# Mutating a nanobody against a Paenibacillus DDE-type integrase/transposase/recombinase

The target was a DDE-type integrase/transposase/recombinase from Paenibacillus, possibly a single domain of it.

Target sequence: MDQKFKVNEPNKVWVADITYIRCTERRLYLASIMDLCTREIVGWRLGERMTTELVLGALDDAYAAKKPKRKVLHHSDRGSQYASDEYRKRLKTLR

Starting nanobody, numbered sequentially along the chain: QVKLEESGGGLVQAGGSLRLSCAASGRTFSLLLVGWFRQTPGKERELVAAIIWSNGSTHYADSVKGRFTISRDNAKSTVYLQMNSLKPEDTAVYYCAALLMRSNEAYWGPGTQVTVSS

The two are predicted to dock like this:
């Protein structure tokens, strides 16, 4: 994706990401969804395991918070959680 | 490069309240998430509360929900933890931690002691 991509309205393009947070002896992951227009995190979850449930929670929270009226374009890196059947099914349900 | 400094710790009786502050300096425009962790001797640090810098969205550990409130003041680059209805089991060193955008490393403050007497 072009780093200077411009989106002119909120809730048109959301970007999903999982960030590994290096804590002392425990692993901590942040699953986040960012609105590309506003650059705000619209949904997120913290967890000790990088699971499909973590990313689904972030997605569900984003839709609960924003309740977009139109379809949202979703972009993510090539993480296995975002390629899962469960995630793709949830995206179809939430649209 | 973000430097974090906690303050507001101390000794308080059970049922009392304390307010912790975490002042951030340096590249604060890149803050993504700021959180409070706590640690007792011999145990791992546990997440207490976290806040997303840009929109103020919060997360709480189950053990503190309803008693603790995390908030931020973007103009002062400061995060607060209001701790009410304190219990002896809340006794710990409280650490502020920050995650910057496009970073997988947390920045930590030196910690502040909270002691709750029964």

Binding was never measured; all structures and outcomes here are computational predictions.

## Trial 1: Ser54Ala/Ser57Arg/His59Trp

In the binder's CDR2 loop, Ser54 grazed target Glu40 and Ile41, Ser57 hydrogen-bonded to target Trp44, and His59 leaned on that tryptophan. Mutating all three reduced predicted binding. No reliable complex emerged; perhaps arginine and tryptophan crowded the target's ring.

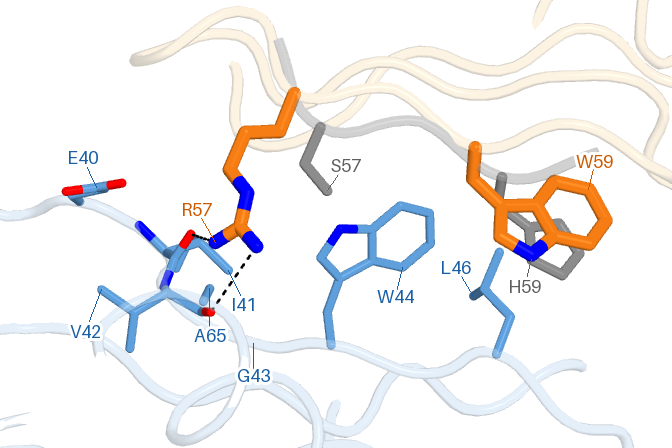
Ser57Arg/His59Trp near target Ile41 and Trp44, with old side chains gray, new ones orange and target residues blue. In every panel, a dashed line is a polar contact in that particular model; only those that persist from model to model count as bonds in the text.

## Trial 2: Asn55Leu/Ser57Ala/Ser103Thr

Binder Asn55 hydrogen-bonded to the target's Ile41 backbone and Ser57 to its Trp44, while Ser103 in CDR3 brushed its Thr19. The mutations were predicted to be harmful. The binder could not be placed with confidence, plausibly because leucine and alanine side chains cannot make hydrogen bonds.

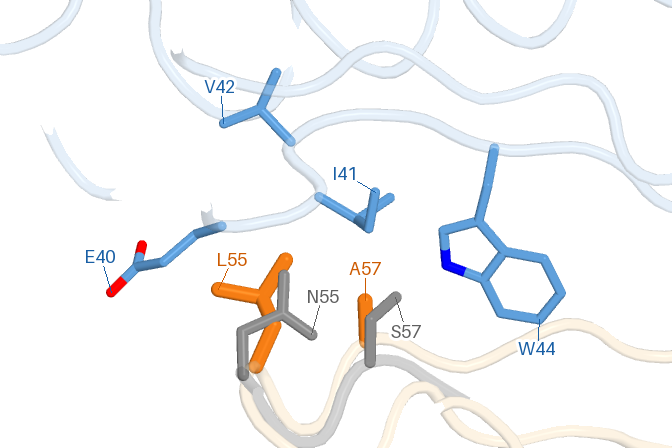
Asn55Leu/Ser57Ala beside target Ile41 and Trp44.

## Trial 3: Ile52Met/Asn104Ser

Ile52 in CDR2 lay against target Ile41 and Trp44; Asn104 in CDR3 shared a backbone hydrogen bond with target Arg22. Predicted binding improved, making this the reference. Both new residues kept those contacts, and binder Arg45 gained a backbone hydrogen bond with target Arg26. Flexible methionine may fit the hydrophobic patch better, though neither mutation was tested alone.

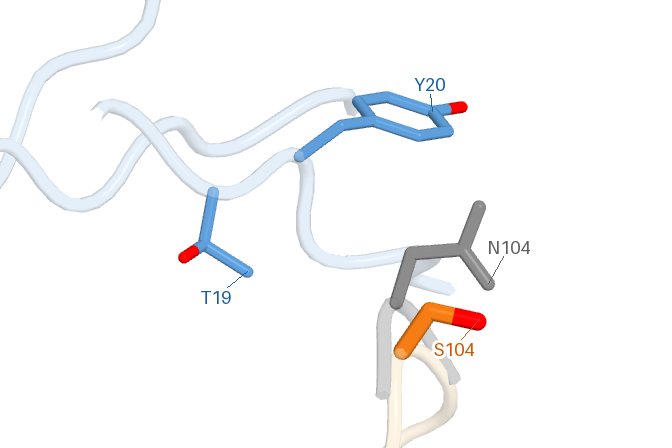
Asn104Ser near target Thr19 and Tyr20.

## Trial 4: Met52Phe/Leu99Ile

Binder Met52 covered target Ile41 and Trp44, and Leu99 in CDR3 touched target Ile21. The pair was expected to hurt. Those contacts survived and Ile99 also reached target Leu46, but framework Glu44 lost its salt bridge to target Arg26. Differently shaped hydrophobic residues may have disturbed the fit elsewhere.

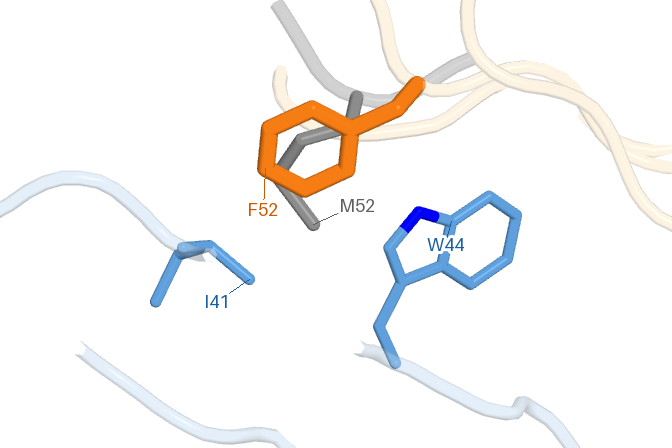
Met52Phe with target Ile41 and Trp44.

## Trial 5: Met52Asp/Thr58Asp

Aspartates replaced binder Met52, on the target's Ile41 and Trp44, and Thr58, which skimmed that Trp44. Predicted binding was sharply reduced, with no dependable pose. Burying a charge against hydrophobic residues was probably costly.

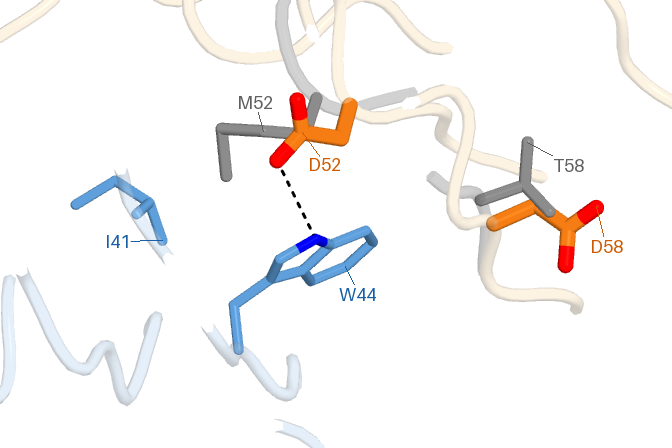
Met52Asp/Thr58Asp near target Ile41 and Trp44.

## Trial 6: Ser57Gln/Thr58Leu/Leu99Gln

Binder Ser57 hydrogen-bonded to target Trp44, Thr58 grazed it, and Leu99 rested on target Ile21. These mutations were predicted to be very harmful. The model found no convincing complex; glutamine may be too long at 57 or too polar at 99.

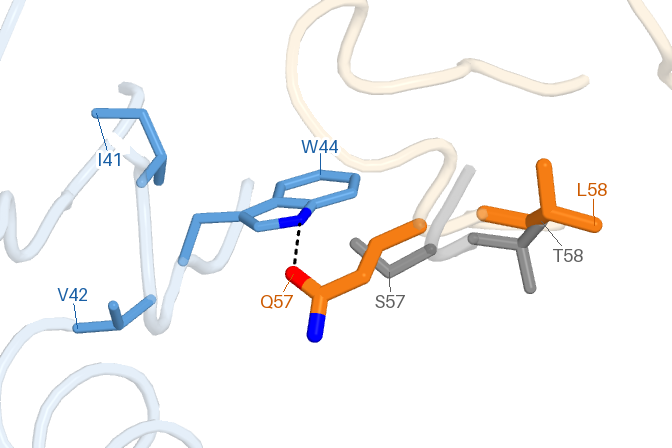
Ser57Gln/Thr58Leu beside target Ile41, Val42 and Trp44.

## Trial 7: Met52Ile/Leu99Ile/Met101Phe

Binder Met52 contacted target Ile41 and Trp44, Leu99 met target Ile21, and Met101 in CDR3 had no consistent partner. The combination reduced predicted binding. Phe101 reached target Met34 and Ile41, and both isoleucines kept their contacts, but backbone hydrogen bonds with target Arg22 and Arg26 disappeared. Extra packing apparently did not compensate.

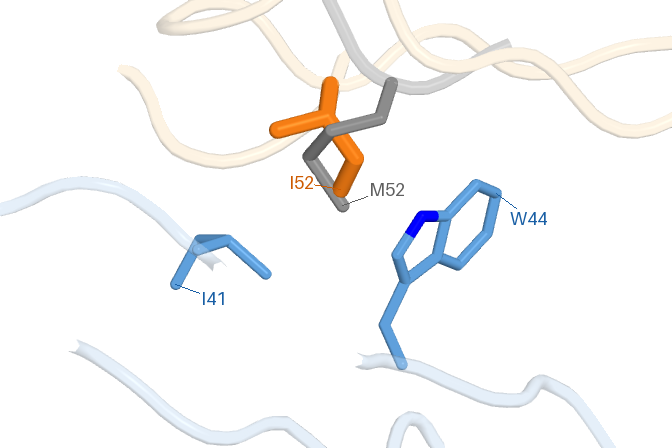
Met52Ile with target Ile41 and Trp44.

## Trial 8: Ala50Leu/Ala106Gln

Ala50 in CDR2 scarcely reached target Trp44 and Leu46; Ala106 in CDR3 just brushed target Ile21 and Arg22. Enlarging both was expected to help, and this became the reference. Leu50 met target Leu46, while Gln106 lay along target Ile21 and Arg22 and hydrogen-bonded to the latter's backbone. Glutamine's length and polar tip probably suit this strand.

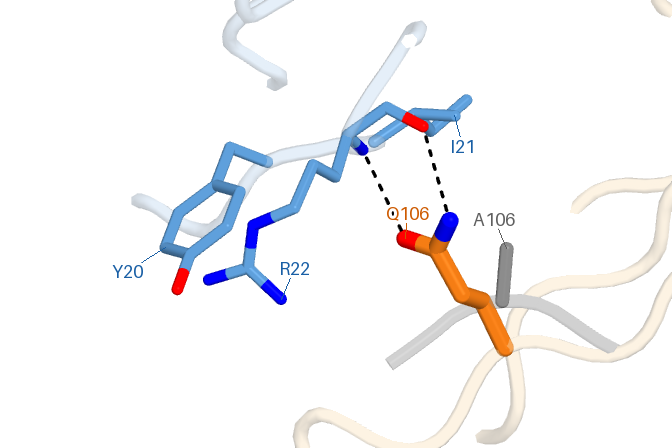
Ala106Gln near target Tyr20, Ile21 and Arg22, with the old binder overlaid on the new pose.

## Trial 9: Leu33Tyr/Leu99Phe/Gln106Met

Leu33 in CDR1 contacted target Leu30 and Trp44, binder Leu99 lightly touched the area around target Ile21, and Gln106 engaged target Ile21 and Arg22. Predicted binding was greatly reduced. Tyr33 traded target Trp44 for Ile21, Phe99 had no stable partner, and Met106 lost target Arg22. Aromatic bulk or the missing hydrogen bond could be responsible.

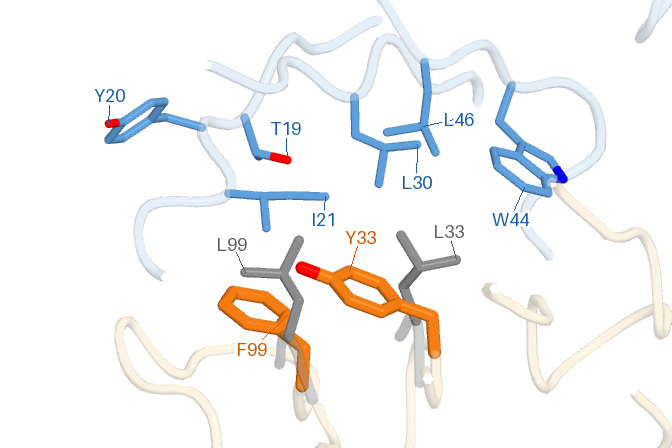
Leu33Tyr/Leu99Phe among target Ile21, Leu30 and Trp44.

## Trial 10: Leu33Asp/Ser54Gly

Binder Leu33 sat against target Leu30 and Trp44; Ser54 now touched target Glu40 and hydrogen-bonded to the target's Ile41 backbone. The mutations were expected to hurt badly. The binder shifted, and both new residues made only glancing contact, suggesting that lost packing and hydrogen bonding mattered.

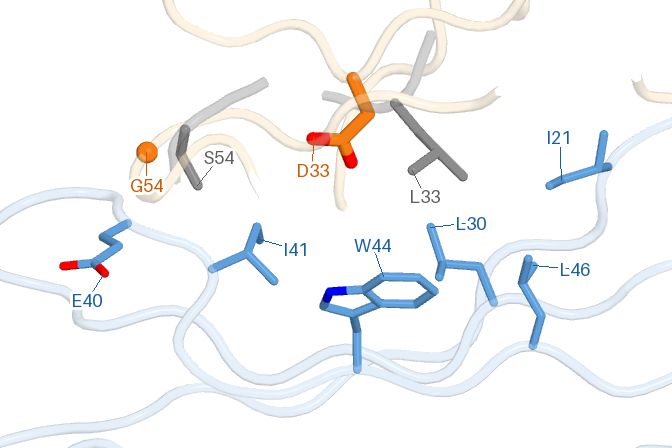
Leu33Asp/Ser54Gly near target Leu30, Glu40, Ile41 and Trp44.

## Trial 11: Met101Pro/Arg102Tyr

In CDR3, Met101 lacked a lasting contact, and Arg102 sat near the similarly charged target Arg39. Replacing them was predicted to be harmful. Pro101 met target Leu30 and Ile41, and Tyr102 hydrogen-bonded to the target backbone at Val15, Ser32 and Met34. The pose moved and shed other packing, but the contacts do not clearly explain the result.

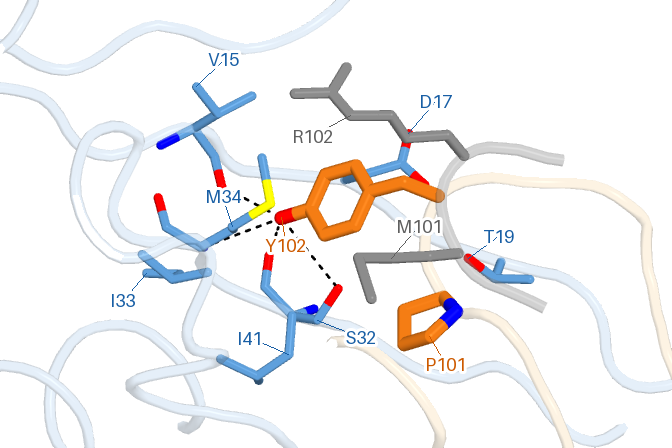
Met101Pro/Arg102Tyr with target Val15, Ser32, Met34 and Ile41.

## Trial 12: Leu50Ala/Ser103Gly/Ser104Asn

Binder Leu50 rested on target Leu46, whereas Ser103 and Ser104 had no steady partners. Predicted binding improved, and this design became the reference. Ala50 and Gly103 made only faint contact, but Asn104 packed against and hydrogen-bonded to target Tyr20. Binder Leu99 regained target Ile21, and Glu44 exchanged its salt bridge for a hydrogen bond to target Thr24. Glycine's flexibility may have let CDR3 settle, although its effect was not isolated.

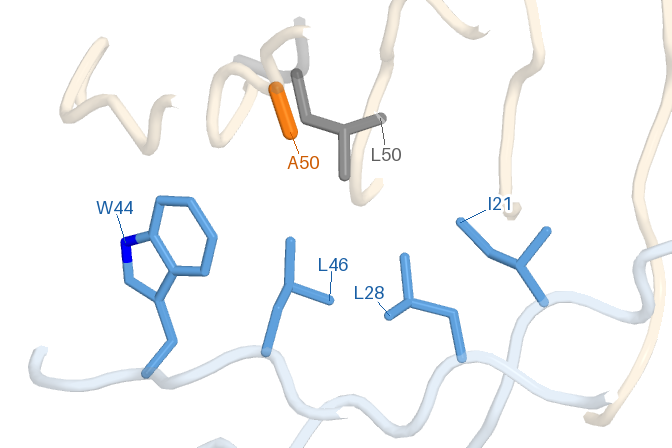
Leu50Ala near target Trp44 and Leu46.

## Trial 13: Leu32Ile/Ala50Pro

Leu32 in CDR1 spanned target Leu30 and Ile41, while binder Ala50 skimmed target Trp44 and Leu46. This pair strongly reduced predicted binding. In a shifted pose, Pro50 pressed on target Trp44, but Ile32 only grazed target Leu30. Proline may have strained the backbone, or isoleucine's branching may have spoiled the fit.

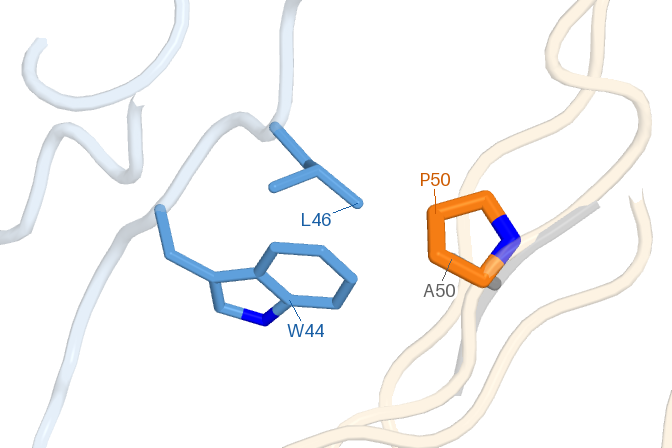
Ala50Pro beside target Trp44 and Leu46, with the old binder overlaid on the new pose.

## Trial 14: Ser57Leu/Thr58Phe

Binder Ser57 hydrogen-bonded to target Trp44, which Thr58 hardly touched. Hydrophobic replacements were predicted to be very harmful. The pose changed: Leu57 met target Val42 instead, Phe58 remained peripheral, and binder Leu32 lost its packing. Swapping a small hydroxyl for bulk probably displaced the loop.

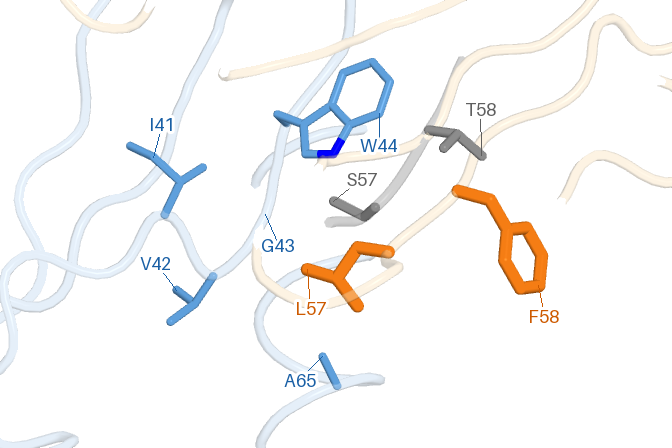
Ser57Leu/Thr58Phe near target Val42 and Trp44.

## Trial 15: Leu32Trp/Ser54Tyr

Binder Leu32 lay on target Leu30 and Ile41, and Ser54 hydrogen-bonded to that isoleucine's backbone. The aromatics were expected to hurt considerably. Trp32 kept only target Ile41, and Tyr54 leaned on target Glu40 without the hydrogen bond. Either ring may have been too large.

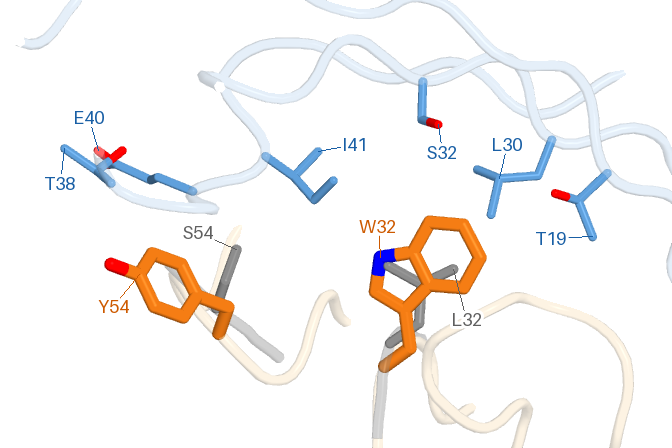
Leu32Trp/Ser54Tyr among target Leu30, Glu40 and Ile41.

## Trial 16: Ser57Thr/Asn104Arg

Binder Ser57 and Asn104 hydrogen-bonded to target Trp44 and Tyr20, respectively. Predicted binding was essentially unchanged, so the reference stayed. Thr57 preserved the bond to target Trp44, probably because it retains a hydroxyl, and Arg104 bonded to target Thr19 instead.

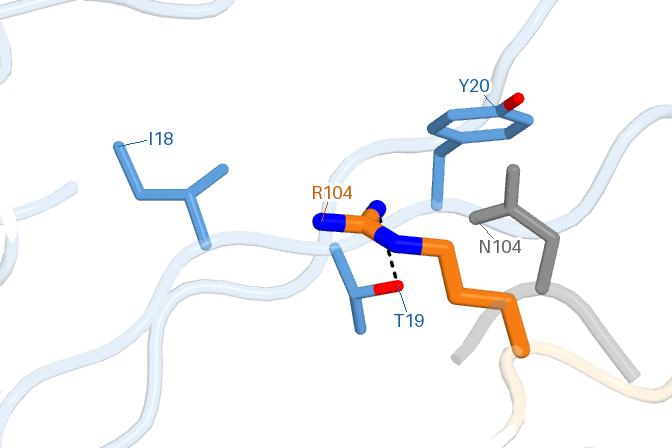
Asn104Arg beside target Ile18, Thr19 and Tyr20.

## The final design

The best design came from trial 12 and carried Ile52Met/Ser103Gly/Ala106Gln, with positions 50 and 104 back at their starting residues. Its predicted binding was greatly improved over the start, and its interface was modelled confidently.

Final sequence: QVKLEESGGGLVQAGGSLRLSCAASGRTFSLLLVGWFRQTPGKERELVAAIMWSNGSTHYADSVKGRFTISRDNAKSTVYLQMNSLKPEDTAVYYCAALLMRGNEQYWGPGTQVTVSS

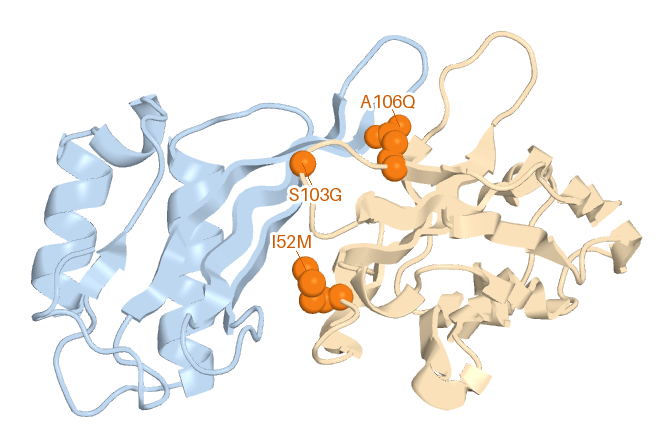
The final complex, with the target pale blue, the binder pale orange and side chains differing from the start as orange spheres.

## What this target wants from a binder

Mutations always came in groups, so preferences at single positions are inferences. The predictions favor medium-sized hydrophobic side chains at binder Leu32, Leu33, Met52 and Leu99, covering target Ile21, Leu30, Ile41, Trp44 and Leu46. Binder His59 adds packing, as do framework Phe37, Glu44 and Leu47; those framework positions were never varied.

Around this core, they favor hydrogen-bonding residues: Ser54 and Asn55 for the target's Ile41 backbone, serine or threonine at 57 for its Trp44, and Gln106 for its Arg22 backbone. Binder position 104 accepted several polar residues, and glycine appears to suit 103.

The predictions argue against aspartate or aromatics at binder positions 33 and 52, replacing leucine at 32 or 99, proline at 50, and losing the small hydroxyl residues at 54 and 57. New contacts from 101 and 102 came with losses elsewhere and did not improve predicted binding.